User: The target is a DUF1917 domain-containing protein from Streptomycetaceae: MPTTPPGKWLWFLPIRALDAGWRLVERAVWDGKLGPGAKVATLGNVFDGDPTRRPVVIFTADCTDEGDVHRVLVALRTLGINDALAYKTDEATALGEYGDRVSLYTSPAGTTKVVRRTPRYAAPA

The starting design is a 70-residue minibinder: LPPFRYRLNSAGMNSPLARRFVAVHDRNLRRVAAREEGEPLSAEDQRLGAQILELASQMSPAEFDAVRPV

Folding the sequences together gives this model.
Amino acid sequence: MPTTPPGKWLWFLPIRALDAGWRLVERAVWDGKLGPGAKVATLGNVFDGDPTRRPVVIFTADCTDEGDVHRVLVALRTLGINDALAYKTDEATALGEYGDRVSLYTSPAGTTKVVRRTPRYAAPA
Amino acid sequence: LPPFRYRLNSAGMNSPLARRFVAVHDRNLRRVAAREEGEPLSAEDQRLGAQILELASQMSPAEFDAVRPV
């Protein structure tokens, strides 16, 4: 039985905008317009360089399903989320167990493009 | 084609904030639909995103419930 690894789009907001951003994303998840869930990352290690920002995390069920990852990205742009975005597969980044972790995908600001940052190859042994 | 758009219900038609939220969102949709692959983000695109967040923060829960994705 294959295990489908989840992943997440990360949308960083100033703390003052978190409630508004969460409101948009939460409703979109509830209405089936995004993926299986979302959360606001709170205390911990979510952002290293700017303590005044926190991410709204938007999950997808399978990081290898690029069509679904792209669909969710386009839905985020439809919501008005036009920032450059990064997609990661490792929940441990919120706990600071992150080594030299590289984003699996990125999306340049204002585009619907999903750029693969690491080799797509994940062949089973 | 955009995956969804916001629409007002009857209660939302009486809210200037809800009407403005939908109008700004519709303008954002037109921008997303018209953008060519690789087209850079414009200052207008940045303002639309900021306006959506600002309006979302200003609407009451009842006003926000009156705008629905379809």
């Amino acid at each position: 039985m294959p295990t489908t690894p989840p992943g997440k789009w990360l949308w960083f907001l100033p703390i003052r905008a978190l409630d508004a951003g969460w409101r948009l994303v939460e409703r979109a998840v509830w209405d089936g317009k995004l993926g299986p869930g979302a959360k606001v990352a709170t205390l911990g290690n979510v952002f290293d360089g700017d303590p005044t920002r926190r991410p709204v995390v938007i999950f997808t069920a399978d990081c290898t399903d690029e069509g679904d990852v792209h669909r969710v990205l386009v839905a985020l742009r439809t919501l008005g989320i036009n920032d450059a975005l990064a997609y990661k597969t490792d929940e441990a980044t919120a706990l600071g167990e992150y080594g030299d972790r590289v984003s699996l995908y990125t999306s340049p600001a204002g585009t619907t493009k999903v750029v693969r940052r690491t080799p797509r190859y994940a062949a089973p042994a | 084609l955009p995956p969804f758009r916001y629409r007002l219900n009857s209660a939302g038609m009486n809210s200037p904030l809800a009407r403005r939220f939908v109008a700004v969102h519709d303008r954002n949709l037109r921008r997303v639909a018209a953008r060519e692959e690789g087209e850079p983000l414009s200052a207008e695109d940045q303002r639309l995103g900021a306006q959506i967040l600002e309006l979302a923060s200003q609407m009451s829960p009842a006003e926000f419930d009156a705008v629905r994705p379809v």

How does it sit on the target?

Expert: The binder's first helix and first strand lie against target Thr78 and its neighbours. Its second helix reaches target Trp11, Ala20 and Leu24, while its third helix and second strand meet the target helix bearing Arg23 and Arg27. All structures and outcomes here are computed, with no experiment behind them. Each mutant is compared with its parent, the best design so far.

User: Does changing binder Met59 to Asn reduce binding?

Expert: Yes, predicted binding falls sharply. Met59, in the loop before the third helix, hydrogen-bonds to target Arg23 through its backbone. The mutant cannot be placed reliably on the target. Asparagine has the same backbone, so that contact does not explain the loss.

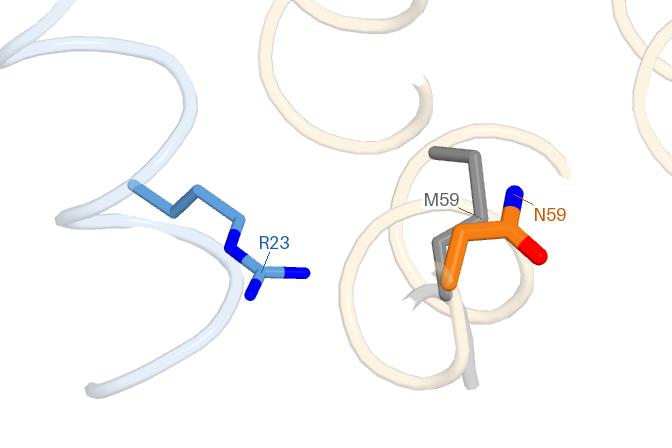
Met59 to Asn is overlaid on the parent's pose, with the old side chain gray, the new one orange and target Arg23 blue. The close-ups each come from a single predicted structure, whose polar contacts are dashed; the text goes by what most predictions agree on, which may be fewer bonds.

User: Would dropping Phe64 to Lys mean missing a better binder?

Expert: No, modelled binding declines steeply. In the third helix, Phe64 rests against target Arg23, Leu24 and Arg27. Lysine keeps the backbone bond to Arg27 but trades the packing for a positive charge near Arg23, which probably repels it. Binder Ala56 and Met59 also lose their bonds to Arg23.

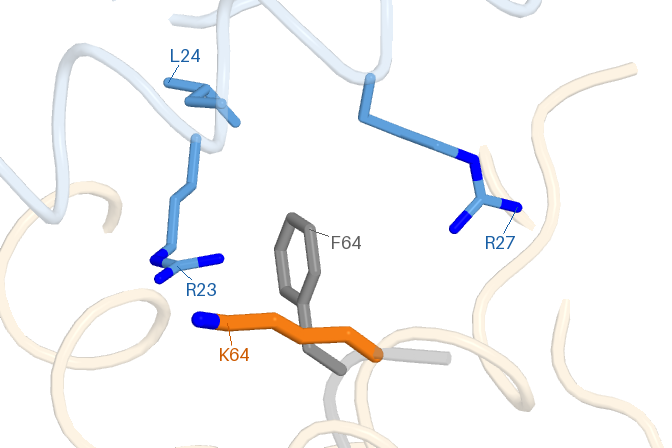
Phe64 to Lys is shown with target Arg23, Leu24 and Arg27.

User: Is Asn28 to Leu enhancing, neutral or detrimental for affinity?

Expert: Detrimental, by prediction. From the first helix, Asn28 hydrogen-bonds to target Asn82 and the backbone of target Arg77 and Thr78. Leucine's side chain cannot make such bonds and only grazes the site, which suggests that these polar groups need a polar partner.

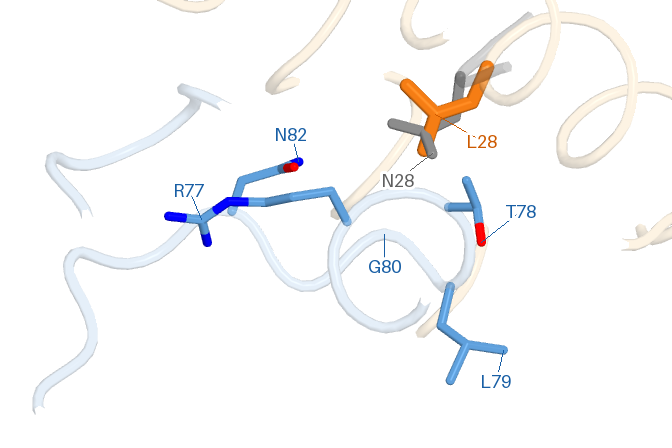
Asn28 to Leu is shown with target Arg77, Thr78, Gly80 and Asn82.

User: What happens to binding with Asn28 to Arg?

Expert: It is expected to go down. Arginine still bonds to target Asn82 and the Arg77 backbone, and touches Gly80, but loses the Thr78 bond. Binder Val32, Arg35 and Ile52 also lose packing. Polarity alone seems insufficient, perhaps because the longer side chain disturbs the surrounding fit.

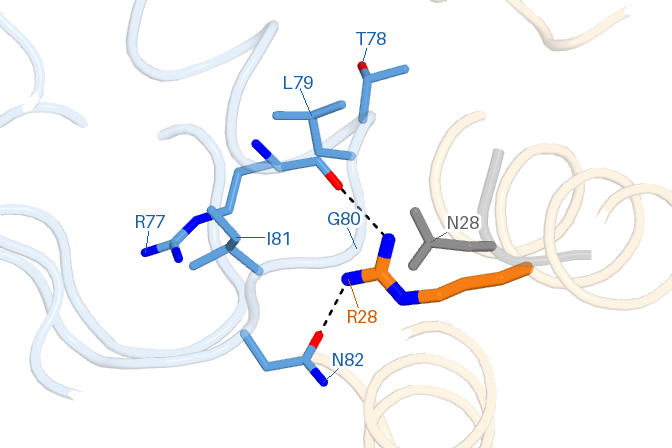
Asn28 to Arg is shown with the target stretch from Arg77 to Asn82.

User: How does the mutant with Phe4 to Arg, Tyr6 to Phe, Phe64 to Ile and Val67 to Ile compare with the parent?

Expert: Its predicted affinity falls far short. In the first strand, Arg4 exchanges packing against target Lys33, Ala75, Thr78 and Leu79 for hydrogen bonds to Asp31 and Lys33. Binder Phe6 keeps target Leu79 and adds Lys33. Binder Ile64 only brushes target Arg23 and Arg27, while Ile67 in the second strand retains its backbone bond to Arg27. Lost aromatic packing may matter, but no single substitution can be blamed.

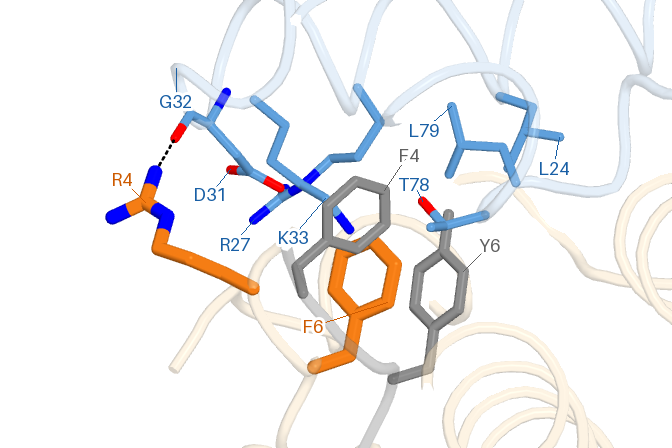
Phe4 to Arg and Tyr6 to Phe are shown with target Asp31, Lys33, Thr78 and Leu79.

User: Does Phe64 to Leu reduce binding?

Expert: Yes, it reduces predicted binding, though less than lysine does. Leucine keeps the packing against target Arg23 and the backbone bond to Arg27, but no longer covers Leu24 or Arg27. A smaller hydrophobic side chain apparently replaces only part of the ring's surface.

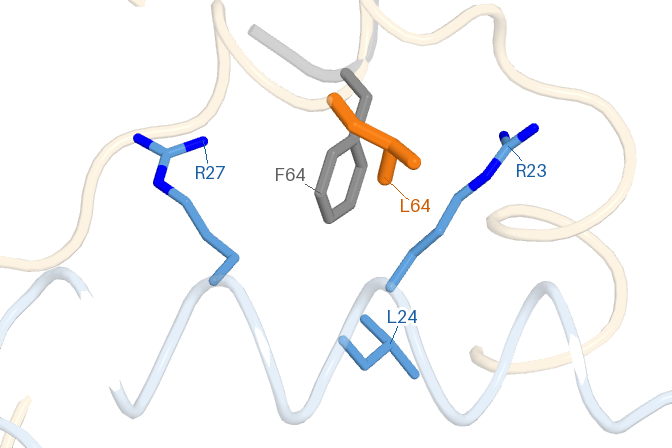
Phe64 to Leu is shown with target Arg23, Leu24 and Arg27.

User: Would I miss a better binder by dropping the combination of Phe4 to Arg, Asn28 to Tyr, Val32 to Met and Gly49 to Gln?

Expert: No, computed binding declines greatly. In the parent, Phe4, Asn28 and Val32 engage the target around Arg77 and Thr78, and Gly49 in the second helix skims target Gly80 and Asn82. The mutant has no dependable pose. Larger side chains might crowd this patch, but there are no contacts to confirm that.

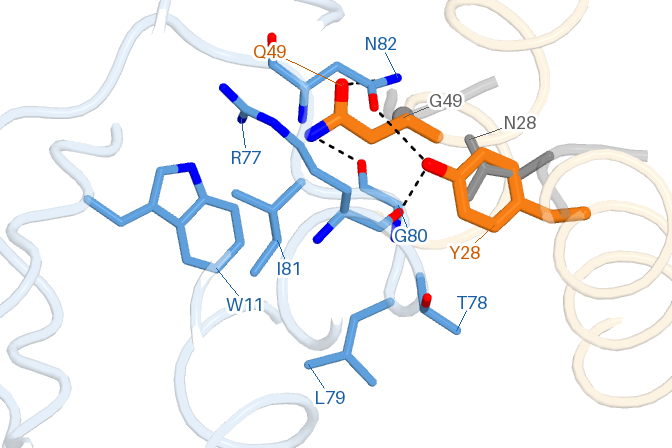
Asn28 to Tyr and Gly49 to Gln are shown with target Trp11 and Arg77 through Asn82.

User: How would you classify Tyr6 to Arg, Leu41 to Met, Asp45 to Asn and Leu53 to Phe together?

Expert: Strongly detrimental in the prediction. Binder Met41, in a loop, and Asn45, in the second helix, add contacts with target Gly110. Further along that helix, Phe53 keeps target Trp11, leaves Ala20 and reaches Gly21, Leu24, Gly80 and Ile81. However, binder positions 4 and 6 both lose target Leu79, and binder Pro3 and Phe21 lose packing too. The gains seem not to offset the losses, though the individual effects are unresolved.

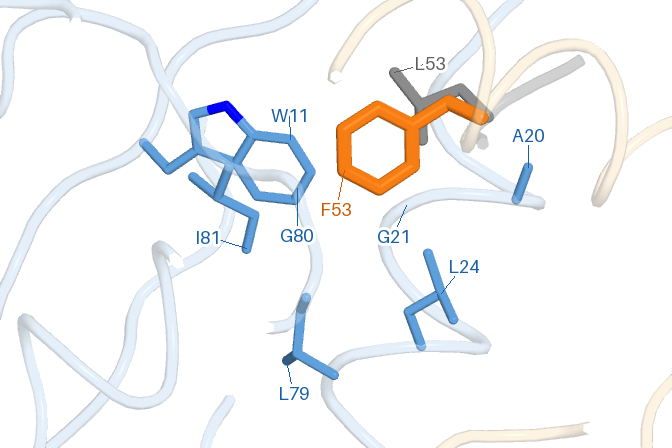
Leu53 to Phe is shown with target Trp11, Ala20, Gly21, Leu24, Gly80 and Ile81.

User: What happens to binding with Arg68 to Ile?

Expert: It is predicted to drop a long way. Arg68, in the second strand, has only a glancing contact with target Arg27. Isoleucine packs against that residue, but binder Pro69 stops doing so, and binder Ala56 loses its bond to target Arg23. These small shifts do not readily explain so large a decline.

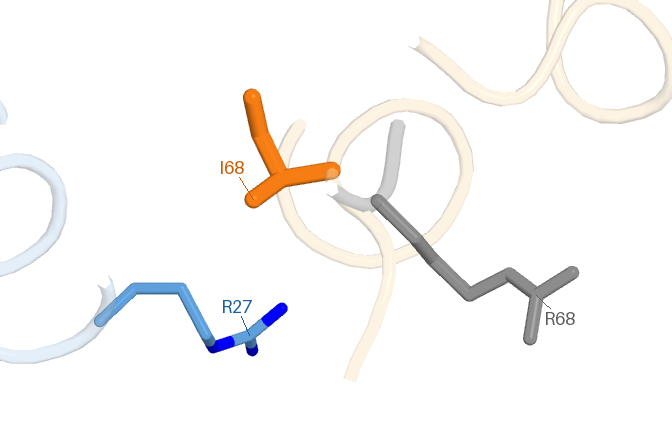
Arg68 to Ile is shown beside target Arg27, with the parent overlaid on the mutant's pose.

User: How does His25 to Met compare with the parent in affinity?

Expert: It outperforms the parent in the prediction and is carried forward. His25, in the first helix, touches target Thr78 and bonds to its backbone. Methionine instead lies against target Leu79. A flexible nonpolar side chain plausibly suits that leucine well enough to outweigh the lost bond.

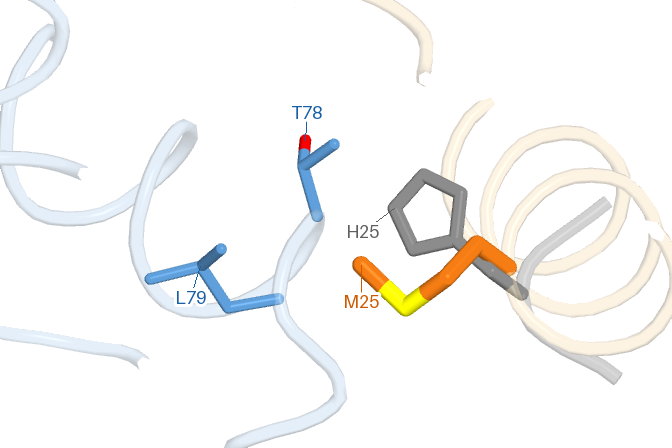
His25 to Met is shown with target Thr78 and Leu79.

User: Does Val32 to Leu reduce binding?

Expert: No, it increases predicted binding, and this mutant becomes the parent. Val32, in the first helix, rests against target Arg77. Leucine keeps that contact and also reaches target Thr112, so its extra length probably fills space that valine leaves open.

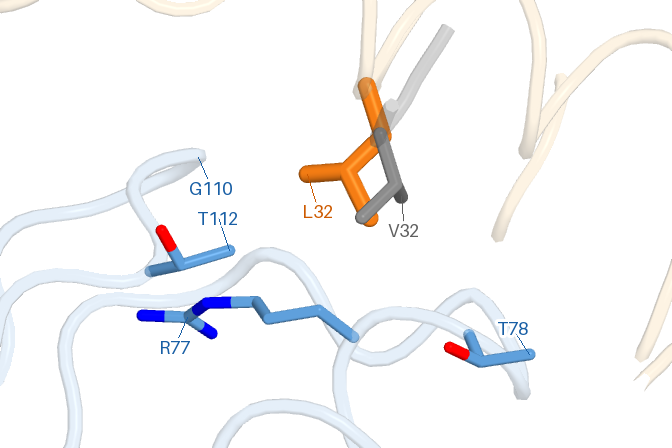
Val32 to Leu is shown with target Arg77, Thr78, Gly110 and Thr112.

User: Would dropping the mutant with Phe4 to Lys, Glu36 to Asp, Gly49 to Ser and Pro61 to Asp mean missing a better binder?

Expert: Yes, it is predicted to bind better, and all four substitutions pass into the parent. Asp36, in the first helix, bonds to target Thr112, where glutamate has no lasting contact. Binder Ser49 supplies a hydroxyl that glycine lacks and bonds to target Asn82 and the Gly80 backbone. In the third helix, Asp61 forms a salt bridge with target Arg23, which proline only grazes. Binder Lys4 gives up phenylalanine's packing, and Tyr6 shifts from target Leu79 to a bond with the Thr78 backbone. The new polar contacts may drive the gain, but none is tested alone.

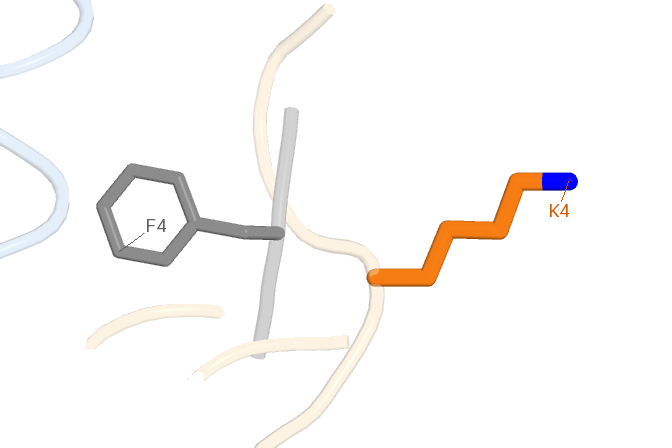
Phe4 to Lys is shown with the parent overlaid on the mutant's pose and no target residue near enough to draw.

User: Is the combination of Leu41 to Met, Asp61 to Lys, Val67 to Ile and Arg68 to Glu enhancing, neutral or detrimental?

Expert: Detrimental to modelled affinity. Binder Lys61 loses the salt bridge to target Arg23. In this parent, Arg68 lies against target Arg27 despite their like charges and pairs with target Asp31; glutamate loses both the packing and the pairing. Binder Met41 moves from target Ala109 to Asn82 and Gly110, and binder Ile67 keeps its backbone bond. The charge reversals are plausible causes, though neither is isolated.

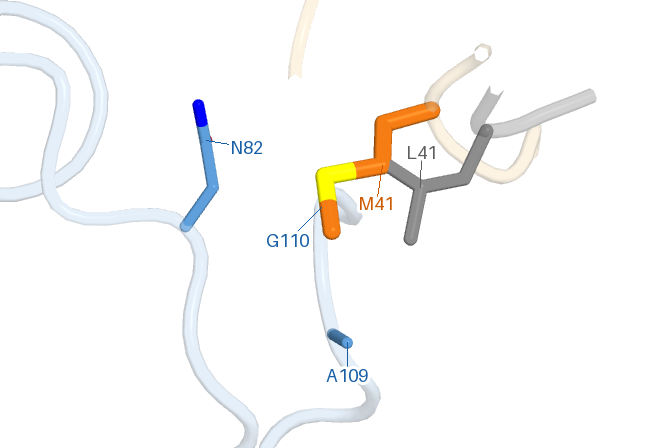
Leu41 to Met is shown with target Asn82, Ala109 and Gly110.

User: What happens to binding with Ser49 to Thr?

Expert: It is expected to stay put, so the parent keeps serine. Threonine also bonds to target Gly80 and Asn82, now to the backbone of both. Either small hydroxyl side chain seems to suit this target loop.

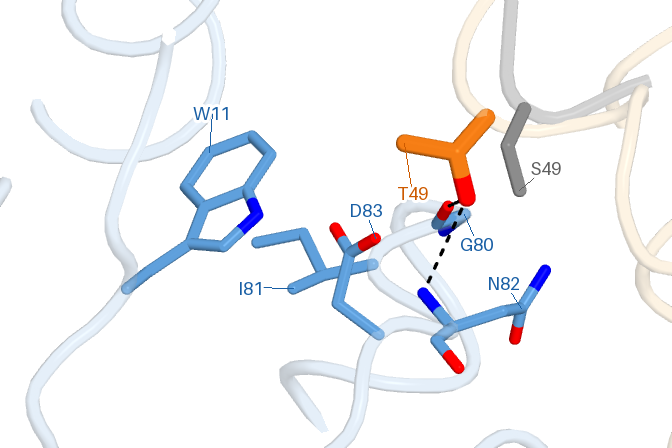
Ser49 to Thr is shown with target Trp11 and Gly80 through Asp83.

User: How does Tyr6 to Met compare with the parent?

Expert: It matches the parent closely in predicted affinity and is not carried forward. Tyrosine's bond to the target Thr78 backbone disappears, and methionine finds no stable partner. That bond therefore appears dispensable in this parent. Binder Asn28 also loses its bonds to target Arg77 and Asn82 without an evident net cost.

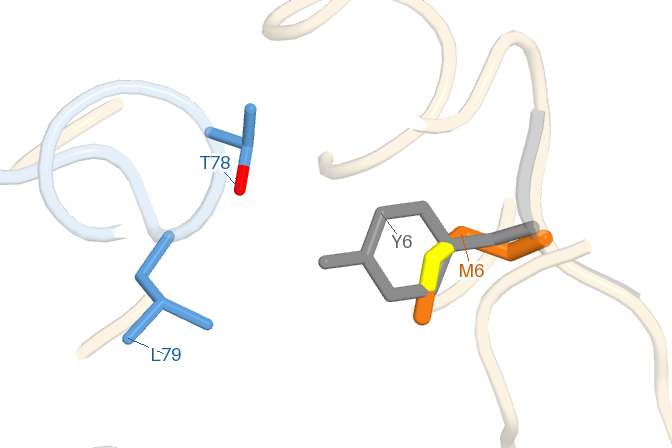
Tyr6 to Met is shown with target Thr78 and Leu79.

User: Does Leu32 to Glu reduce binding?

Expert: Yes, predicted binding falls heavily. In this parent, Leu32 sits against target Arg77 and Thr78. Glutamate touches only Arg77 and forms no salt bridge with it, while binder Arg35 and Asp36 lose their bonds to target Asn82 and Thr112. The site probably favors nonpolar packing despite the nearby positive charge.

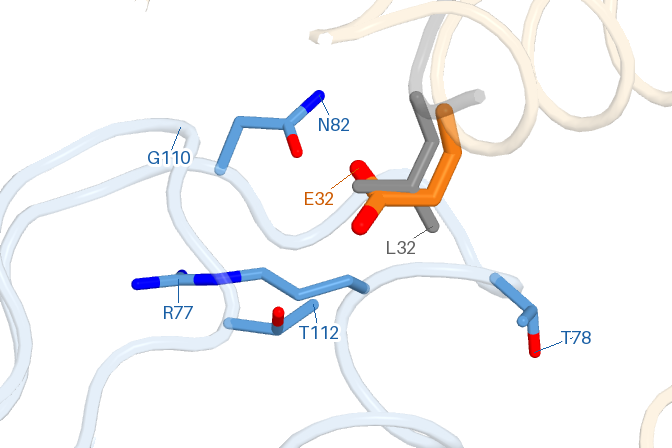
Leu32 to Glu is shown with target Arg77, Thr78, Asn82 and Thr112.

User: Would leaving out Phe64 to His mean missing a better binder?

Expert: No, modelled binding declines sharply. Histidine still lies against target Arg23 and Arg27, but loses Leu24 and the backbone bond to Arg27. Binder Ile52 also loses target Leu24, and a new salt bridge from binder Asp65 to target Arg27 does not rescue the mutant. The smaller, more polar ring seems a poor match for this patch.

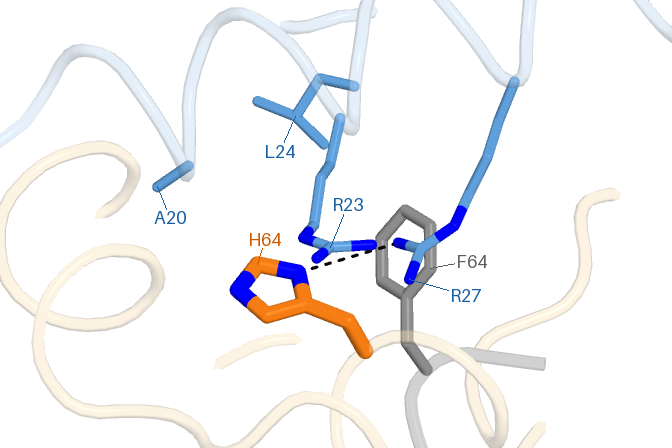
Phe64 to His is shown with target Ala20, Arg23, Leu24 and Arg27.

User: Which design is best overall?

Expert: The one carrying Phe4 to Lys, His25 to Met, Val32 to Leu, Glu36 to Asp, Gly49 to Ser and Pro61 to Asp. It is predicted to bind far better than the start, with a confidently modelled interface.

Its sequence is: LPPKRYRLNSAGMNSPLARRFVAVMDRNLRRLAARDEGEPLSAEDQRLSAQILELASQMSDAEFDAVRPV

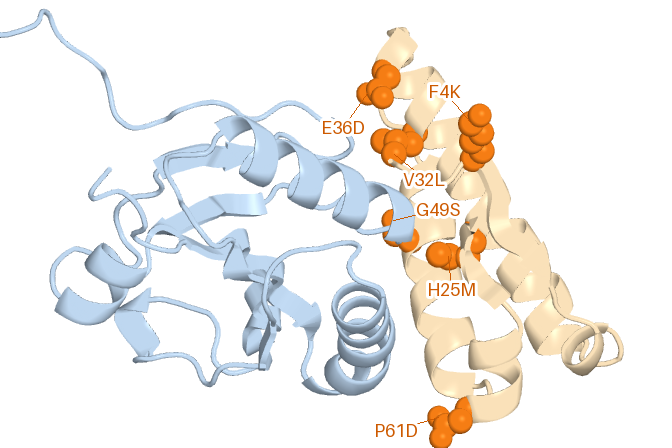
The final complex has the target in pale blue and the binder in pale orange, with side chains that differ from the start as orange spheres.

User: What does this target want from a binder?

Expert: The predictions favor nonpolar packing flanked by polar contacts at two patches. At target Arg23, Leu24 and Arg27, they favor a large hydrophobic ring at binder position 64, where Phe beats Leu, His and Lys. They also favor keeping binder Met59 and Arg68, for less clear reasons.

Around target Arg77 to Asn82, they favor nonpolar Met25 and Leu32 on the binder, with a compact, hydrogen-bonding Asn28 between them. Binder Asp36, Ser49 and Asp61 offer short polar partners for target Thr112, the Gly80 loop and Arg23 respectively, although their benefit is seen only as a group with Lys4. Binder position 49 also accepts Thr, and position 6 tolerates Met.

The predictions argue against a smaller or charged side chain at binder position 64, a nonpolar or long one at 28, an acid at 32, Asn at 59 and Ile at 68. They also disfavor the combination that reverses the charges at 61 and 68.